# Tuning a nanobody against a DUF7660 protein

The target is a DUF7660 domain-containing protein from Gammaproteobacteria, and the sequence used here may be a single domain of it.

Target sequence: MLEERILVENKSDLVSLIFSLVKDLRENPEAWQNGDLVSYLEAMAAWVEDMDGYYENTHQAQPECAALNVVADMLMAARVYE

Starting nanobody: QWQLVESGGGLVQAGGSLRLSCTASGFTISAFSLGWYRQTAGNEREWVAWITNLGTTNYADSVKGRFTISRDNAKNTVYLQMNSLKPEDTAVYYCAALHIGRMRSPDDIYWGQGTPVTVSS

Folding the sequences together gives this model.
């Protein structure tokens, strides 16, 4: 359940987070405001446009370009990964 | 009604410990980053600690090593364990919540009513 905390410290934790999202969408679709691929991607883009405020308000450093590049790689790969 | 309710404040001697709790009602905290601020009379609220929805923690330098923030999503509660308390920790402590989907501005932070903490020498 998404009520469980998932601290991401390595690749395995990230994979677990992704699968917990898959499970939650399957089991609790009514809890998702953006439960289809188009709306999910649109929400992700909108969040990224505003993300500086989140890191500022939570007293965290802004993400480095390398971290953003990894996200971009994942998004492009997921479209075609077999 | 959406509410954050703090508890656990009080009077404690320097060197002592307190554990503050903040319980949300009307919403679940799973999609929120949560934190603690404190305020003394005549001053702006001072950030103390944050914990993200994924569990990443960050602390103000003045409390690092002495305070620990944690969360229990099943109990809808965030905690601040305060150890090695000093007179300068005397303040009203406020719980804060920021929804990860509505997080652009400081005005998006939801605040509790506050719980007073007094540390006597």
């Amino acid at each position: 359940m998404l009520e469980e905390r998932i601290l991401v410290e390595n690749k395995s934790d990230l994979v677990s987070l992704i699968f917990s999202l898959v499970k939650d969408l399957r089991e609790n679709p009514e809890a998702w405001q953006n439960g289809d691929l188009v709306s999910y991607l649109e929400a992700m883009a909108a969040w990224v446009e505003d993300m500086d405020g989140y890191y500022e308000n939570t007293h965290q450093a802004q993400p480095e370009c390398a971290a953003l590049n990894v996200v971009a790689d994942m998004l492009m790969a997921a479209r075609v990964y077999e | 009604q959406w509410q954050l309710v703090e508890s656990g404040g009080g009077l404690v001697q320097a060197g002592g410990s307190l554990r503050l709790s903040c319980t949300a009602s009307g919403f679940t905290i799973s999609a929120f980053s949560l934190g603690w601020y404190r305020q003394t009379a005549g001053n702006e609220r001072e950030w103390v600690a944050w914990i993200t929805n994924l569990g990443t923690t960050n602390y103000a330098d003045s409390v690092k090593g002495r305070f620990t923030i944690s969360r229990d999503n099943a109990k809808n509660t965030v905690y601040l364990q305060m150890n090695s308390l000093k007179p300068e920790d005397t303040a009203v402590y406020y719980c804060a919540a920021l929804h990860i989907g509505r997080m652009r501005s400081p005005d998006d932070i939801y605040w509790g009513q506050g719980t007073p903490v007094t540390v006597s020498s």

The site combines a helical surface (target W47, D50, M51, G53, Y54, N57 and T58), the loop that follows it (H59 and Q60) and an N-terminal loop running from L2 to L7. In the starting model, the nanobody's CDR3 lies along the helix, CDR1 and CDR2 reach both the helix and the N-terminal loop, and framework residues meet target E3 and H59.

Both chains are numbered sequentially, without an antibody numbering scheme. All structures and outcomes here are computed predictions, and real binding may differ. Each design is made from, and compared with, the best one so far, called the working design.

## CDR3 on the helix, CDR2 at the N-terminal loop

The first swap, M103P in CDR3, ranks higher than the starting nanobody. Methionine rests against target W47, D50 and Y54 while its backbone hydrogen-bonds to target N57. Proline keeps all of this and adds a hydrogen bond between its own backbone and that of target Y54. Its ring restricts the main chain, which may hold CDR3 in a shape suited to the helix. This becomes the working design.

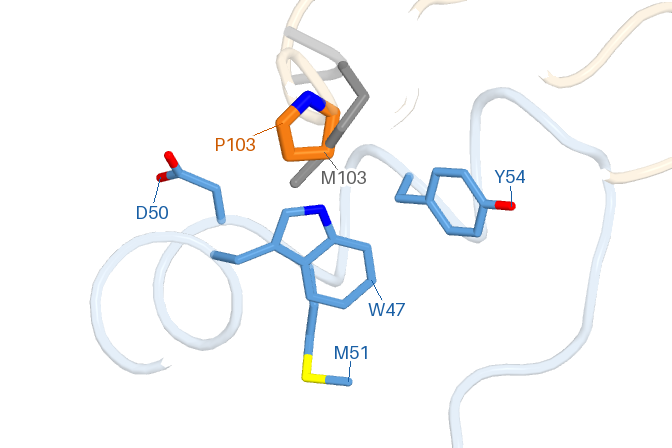
M103P beside target W47, D50, M51 and Y54, with the old side chain in gray, the new one in orange and target residues in blue. Throughout, dashed lines are the polar contacts of just the one model drawn; only those that persist from model to model count as bonds in the text.

L54M/P103Y, changing CDR2 and CDR3 together, scores far below the working design. Binder M54 lies against target I6 and L17 but lacks leucine's backbone hydrogen bond to target L7. Y103 gains hydrogen bonds to target W47 and contact with G53, yet gives up the backbone bond to target Y54, which binder I100 now leans on. The new contacts evidently do not compensate, though neither swap can be blamed alone.

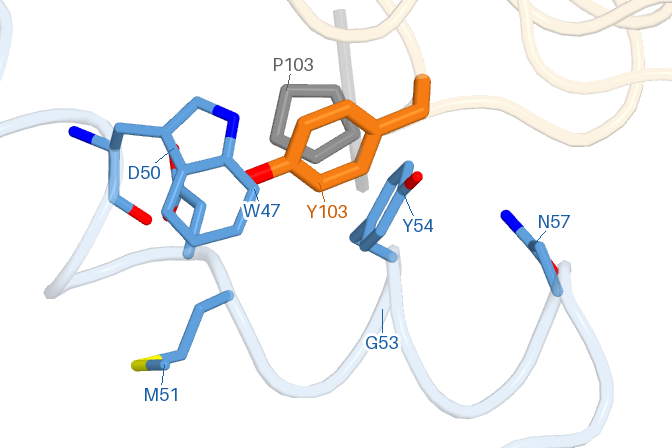
P103Y among target W47, D50, M51, G53, Y54 and N57.

With L54G alone, the design ranks lower. The backbone bond to target L7 disappears, and glycine only grazes target R5, I6 and L7, although binder I100 again picks up target Y54. Glycine has no side chain and makes a loop more flexible, so CDR2 may sit less steadily here. Leucine stays.

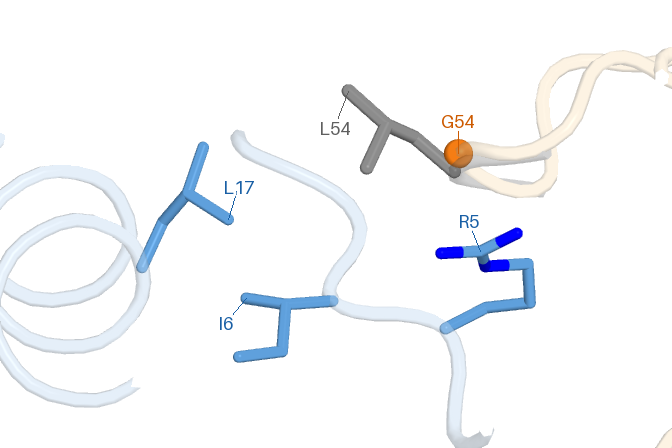
L54G near target R5, I6 and L17.

G55Y/P103M scores above the working design. In CDR2, G55 has only faint contact with target R5 and L7, whereas tyrosine settles against R5. An aromatic ring is a natural partner for arginine's long chain and flat, charged tip. Restoring M103 gives up the backbone bond to target Y54, and binder L54 loses its bond to target L7, so neither bond appears essential.

Because this design differs from the start only by G55Y, the tyrosine accounts for its advantage over the start. The working design now carries Y55 and M103.

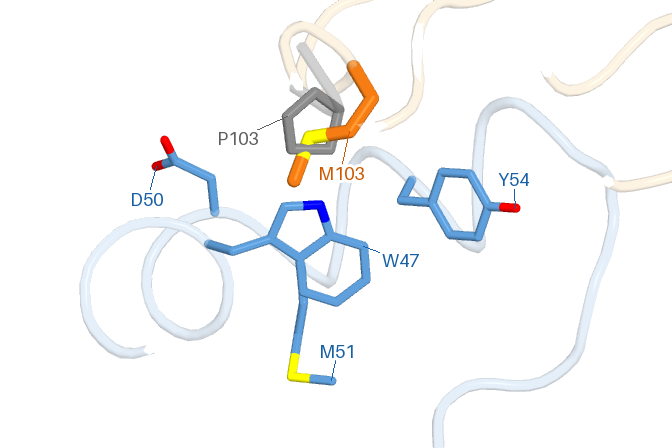
P103M beside target W47, D50, M51 and Y54.

## The CDRs around target Y54 and N57

Combining CDR1 and CDR2 swaps in S33L/Y55D gives a design that ranks far lower. Beforehand, binder S33 hydrogen-bonds to target Y54 and binder Y55 lies against target R5. Afterward, the nanobody cannot be placed reliably, so there are no new contacts to read. Aspartate might seem a good match for arginine, but any such attraction fails to rescue the pair. Leucine may crowd the helix, or the missing ring may matter, or both.

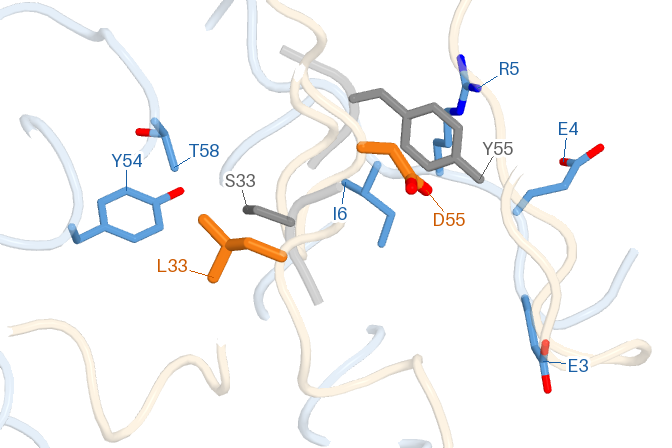
S33L and Y55D with target E3, E4, R5, I6, Y54 and T58.

P106E, farther along CDR3, scores below the working design. Both residues only skim target N57, but after the swap binder L98 no longer rests against N57. The cost therefore looks indirect: proline may brace the loop so that other residues meet the helix, a job the flexible glutamate would do less well.

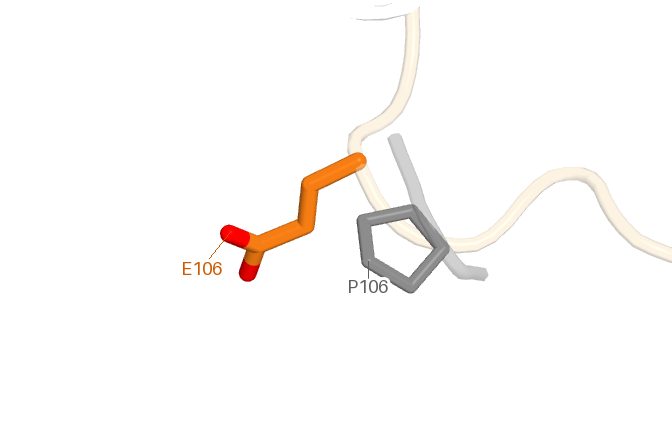
P106E, with the old binder laid onto the new pose and no target residue close enough to be drawn.

The CDR2 swap T52N ranks far lower. Threonine and asparagine both make only marginal contact with target Y54 and Q60, and the one difference elsewhere is that binder S33 gains packing against target Y54. These contacts do not explain so large a drop. Threonine's branched side chain may help shape CDR2, and it is retained.

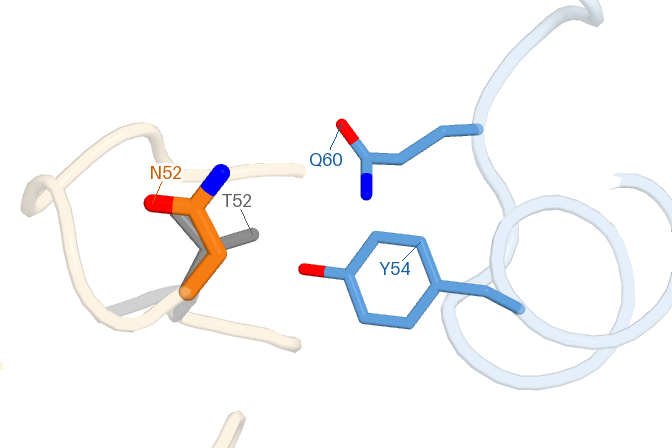
T52N near target Y54 and Q60.

## Side chains facing target R5, I6 and the helix

L54F puts the design far below the working one. In the working design, binder L54 sits against target I6; with phenylalanine, the prediction yields no dependable arrangement of the two proteins. Both side chains are hydrophobic, so shape is the likelier issue, with a broad, rigid ring perhaps unable to fit where leucine does.

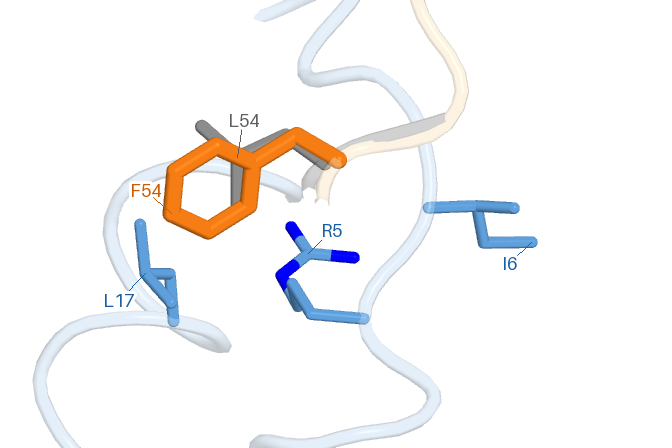
L54F near target R5, I6 and L17.

Back in CDR3, M103V ranks lower. Valine still touches target W47, D50 and Y54, but the backbones of both binder 103 and S105 lose their hydrogen bonds to target N57. Valine branches right next to the main chain and may nudge it out of position. A swap can thus preserve side-chain packing while disturbing the backbone contacts around it.

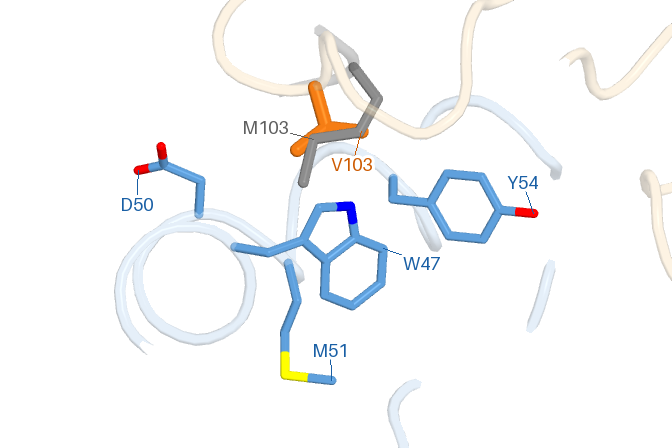
M103V beside target W47, D50, M51 and Y54.

The design with Y55A in CDR2 scores below the working design. Alanine still meets target R5, so the partner is unchanged. A methyl group offers much less surface than a ring, however, which probably explains the loss and agrees with tyrosine's advantage over glycine.

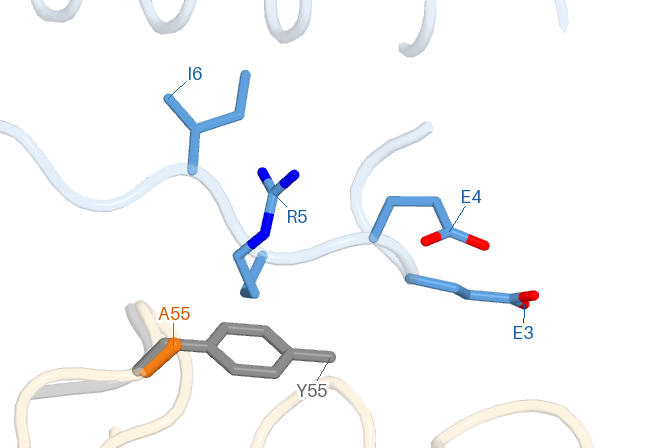
Y55A alongside target E3, E4, R5 and I6.

S33Y in CDR1 ranks far lower. Serine hydrogen-bonds to target Y54, while the tyrosine variant has no trustworthy modelled complex. Here the swap stands alone, and it echoes the earlier design containing L33. The simplest inference is that there is little room between this position and the helix.

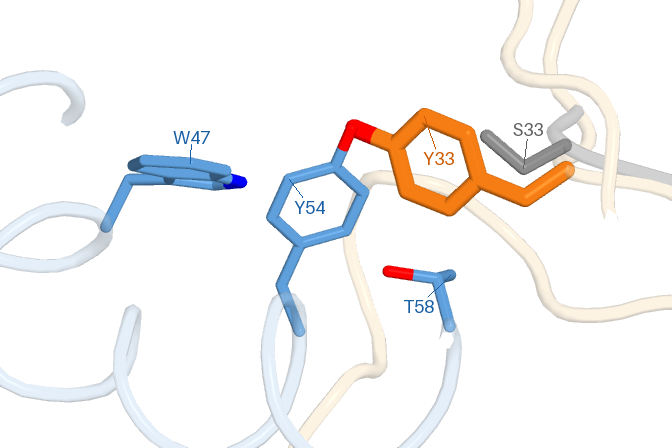
S33Y with target W47, Y54 and T58.

The pair L54I/M103H scores far below the working design. Binder I54 only brushes target I6 and L7, where leucine rests against I6, and framework N73 loses its hydrogen bond to the backbone of target E3. H103 keeps methionine's contacts and adds hydrogen bonds to target W47 and the backbone of target Y54. The two effects cannot be separated, but extra bonds at the helix clearly do not guarantee a higher rank.

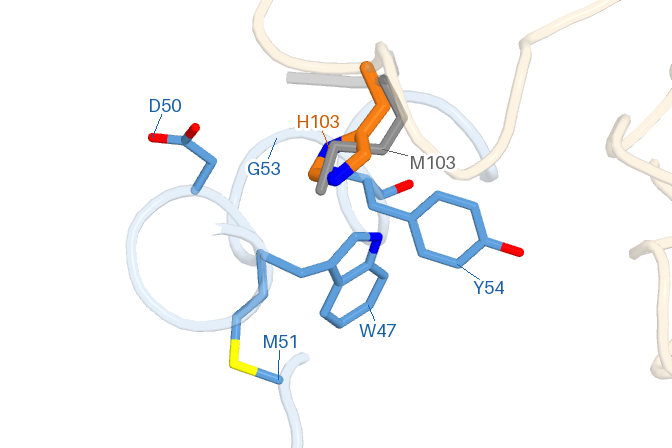
M103H among target W47, D50, M51, G53 and Y54.

## CDR3 at target W47 and D50

With I100G, the design ranks far lower. Binder I100 hydrogen-bonds through its backbone to target W47, and with glycine the nanobody's placement becomes uncertain. Glycine could in principle make the same bond, so the isoleucine side chain probably helps hold CDR3 in the shape that presents it.

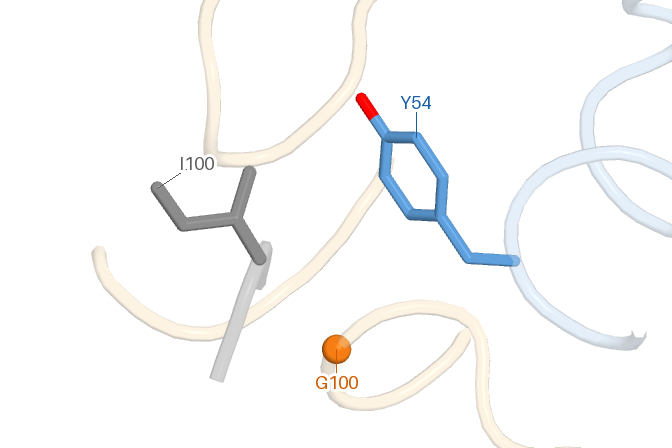
I100G near target Y54.

R104L scores far below the working design. Binder R104 both lies against target D50 and forms a salt bridge with it. Leucine keeps the contact but cannot pair with the charge, and binder L98 also slips away from target Y54. Leaving an acidic group beside a nonpolar side chain, without its positive partner, is a likely cause of the drop.

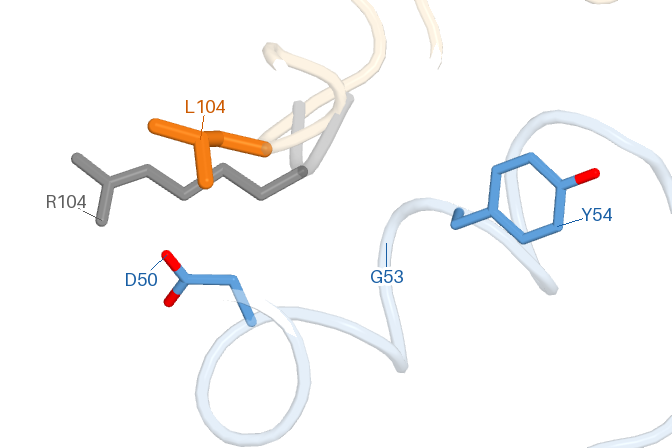
R104L beside target D50, G53 and Y54.

## CDR1 and CDR2 between the helix and the N-terminal loop

S33A in CDR1 ranks higher. Alanine gives up serine's hydrogen bond to target Y54 and only lightly touches target Y54 and T58. Elsewhere, binder N58 gains a hydrogen bond to the backbone of target T58, while framework Y37 loses its bond to target H59 and binder L98 its contact with target Y54.

The contacts alone do not account for the gain. Alanine may fit a tight space without the cost of stripping water from a hydroxyl, which is consistent with the results for bulkier residues here. A33 joins Y55 in the working design.

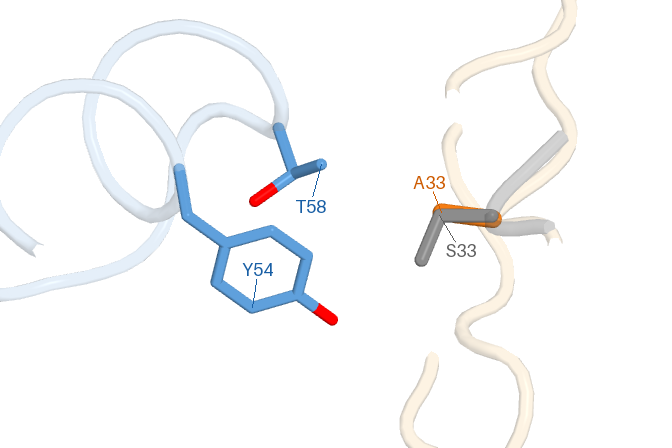
S33A near target Y54 and T58.

In CDR2, N53M scores far below this working design. Asparagine makes only glancing contact with target Y54, and methionine finds no consistent partner, although binder I100 gains contact with target W47 and Y54. The interface offers no clear explanation. Asparagine often stabilizes turns, so the cost may lie within CDR2 itself.

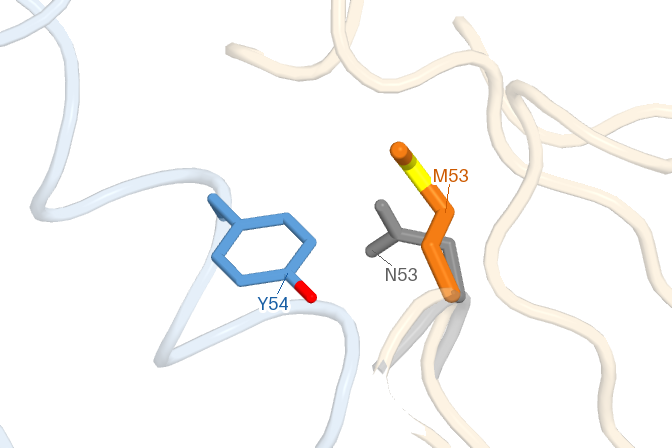
N53M near target Y54.

The double swap L54G/Y55G ranks far lower. Binder L54 by now only grazes target I6 and L7, and glycine there stays similarly distant. At binder position 55, the contact with target R5 gives way to a faint touch on L7. Trimming either position has already lowered the rank separately, and adjacent glycines may also leave CDR2 too mobile.

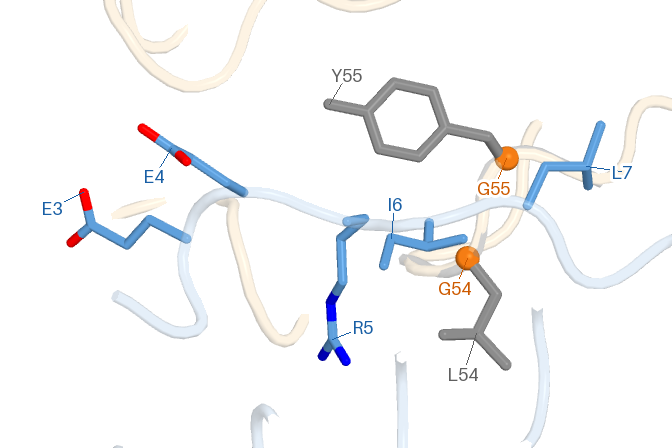
L54G and Y55G alongside target E3, E4, R5, I6 and L7.

S30T in CDR1 ranks about level with the working design. Serine sits at the fringe of target L2 and E3, and threonine, with its extra methyl group, rests against E3. That added contact brings no evident benefit, so S30 stays.

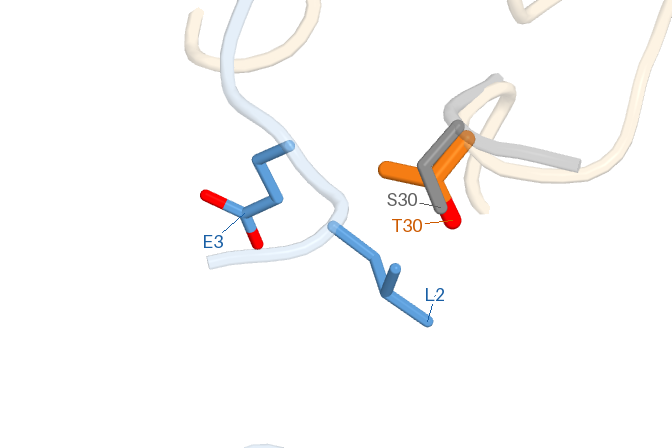
S30T near target L2 and E3.

## The interface as a whole

The best design overall is the starting nanobody with S33A/G55Y. It ranks far higher than the start, and its interface is predicted with confidence.

Final nanobody: QWQLVESGGGLVQAGGSLRLSCTASGFTISAFALGWYRQTAGNEREWVAWITNLYTTNYADSVKGRFTISRDNAKNTVYLQMNSLKPEDTAVYYCAALHIGRMRSPDDIYWGQGTPVTVSS

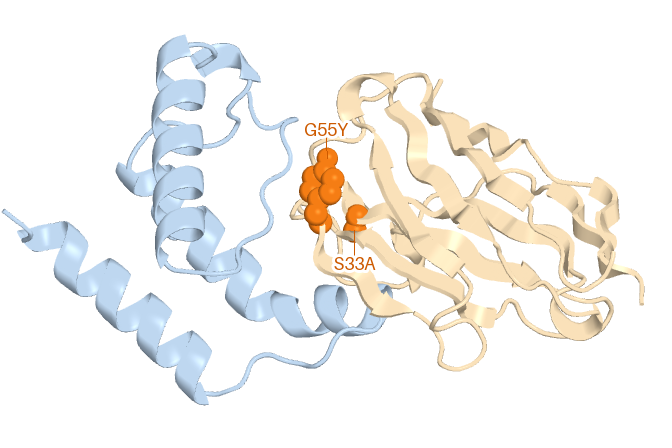
The whole final complex, with the target in pale blue, the binder in pale orange and the changed side chains, A33 and Y55, as orange spheres.

Along the helix, the predictions favor a CDR3 that supplies charge, packing and backbone hydrogen bonds. Binder R104 provides the positive partner for target D50. M103 covers target W47, D50 and Y54 and, with S105, bonds through its backbone to target N57, which binder L98 also touches. Proline at 103 outranks methionine alongside G55 but is untested with Y55. I100, whose backbone bonds to target W47, and P106 are worth keeping, probably for the loop's shape.

At the N-terminal loop, the favored choices are tyrosine at binder 55 against target R5 and leucine at binder 54, with framework N73 reaching target E3. Binder W47, W50 and N58 together engage the stretch from target N57 to H59, though no swap tests them. Binder position 33 does best with a small side chain, alanine ahead of serine, and T52 and N53 are preferred despite their sparse contacts.

The predictions argue against bulk at binder 33, phenylalanine at 54, glycine at 54, 55 or 100, valine at 103 and loss of the charge at 104. On this target they appear to reward fit and well-supported loops more reliably than added hydrogen bonds.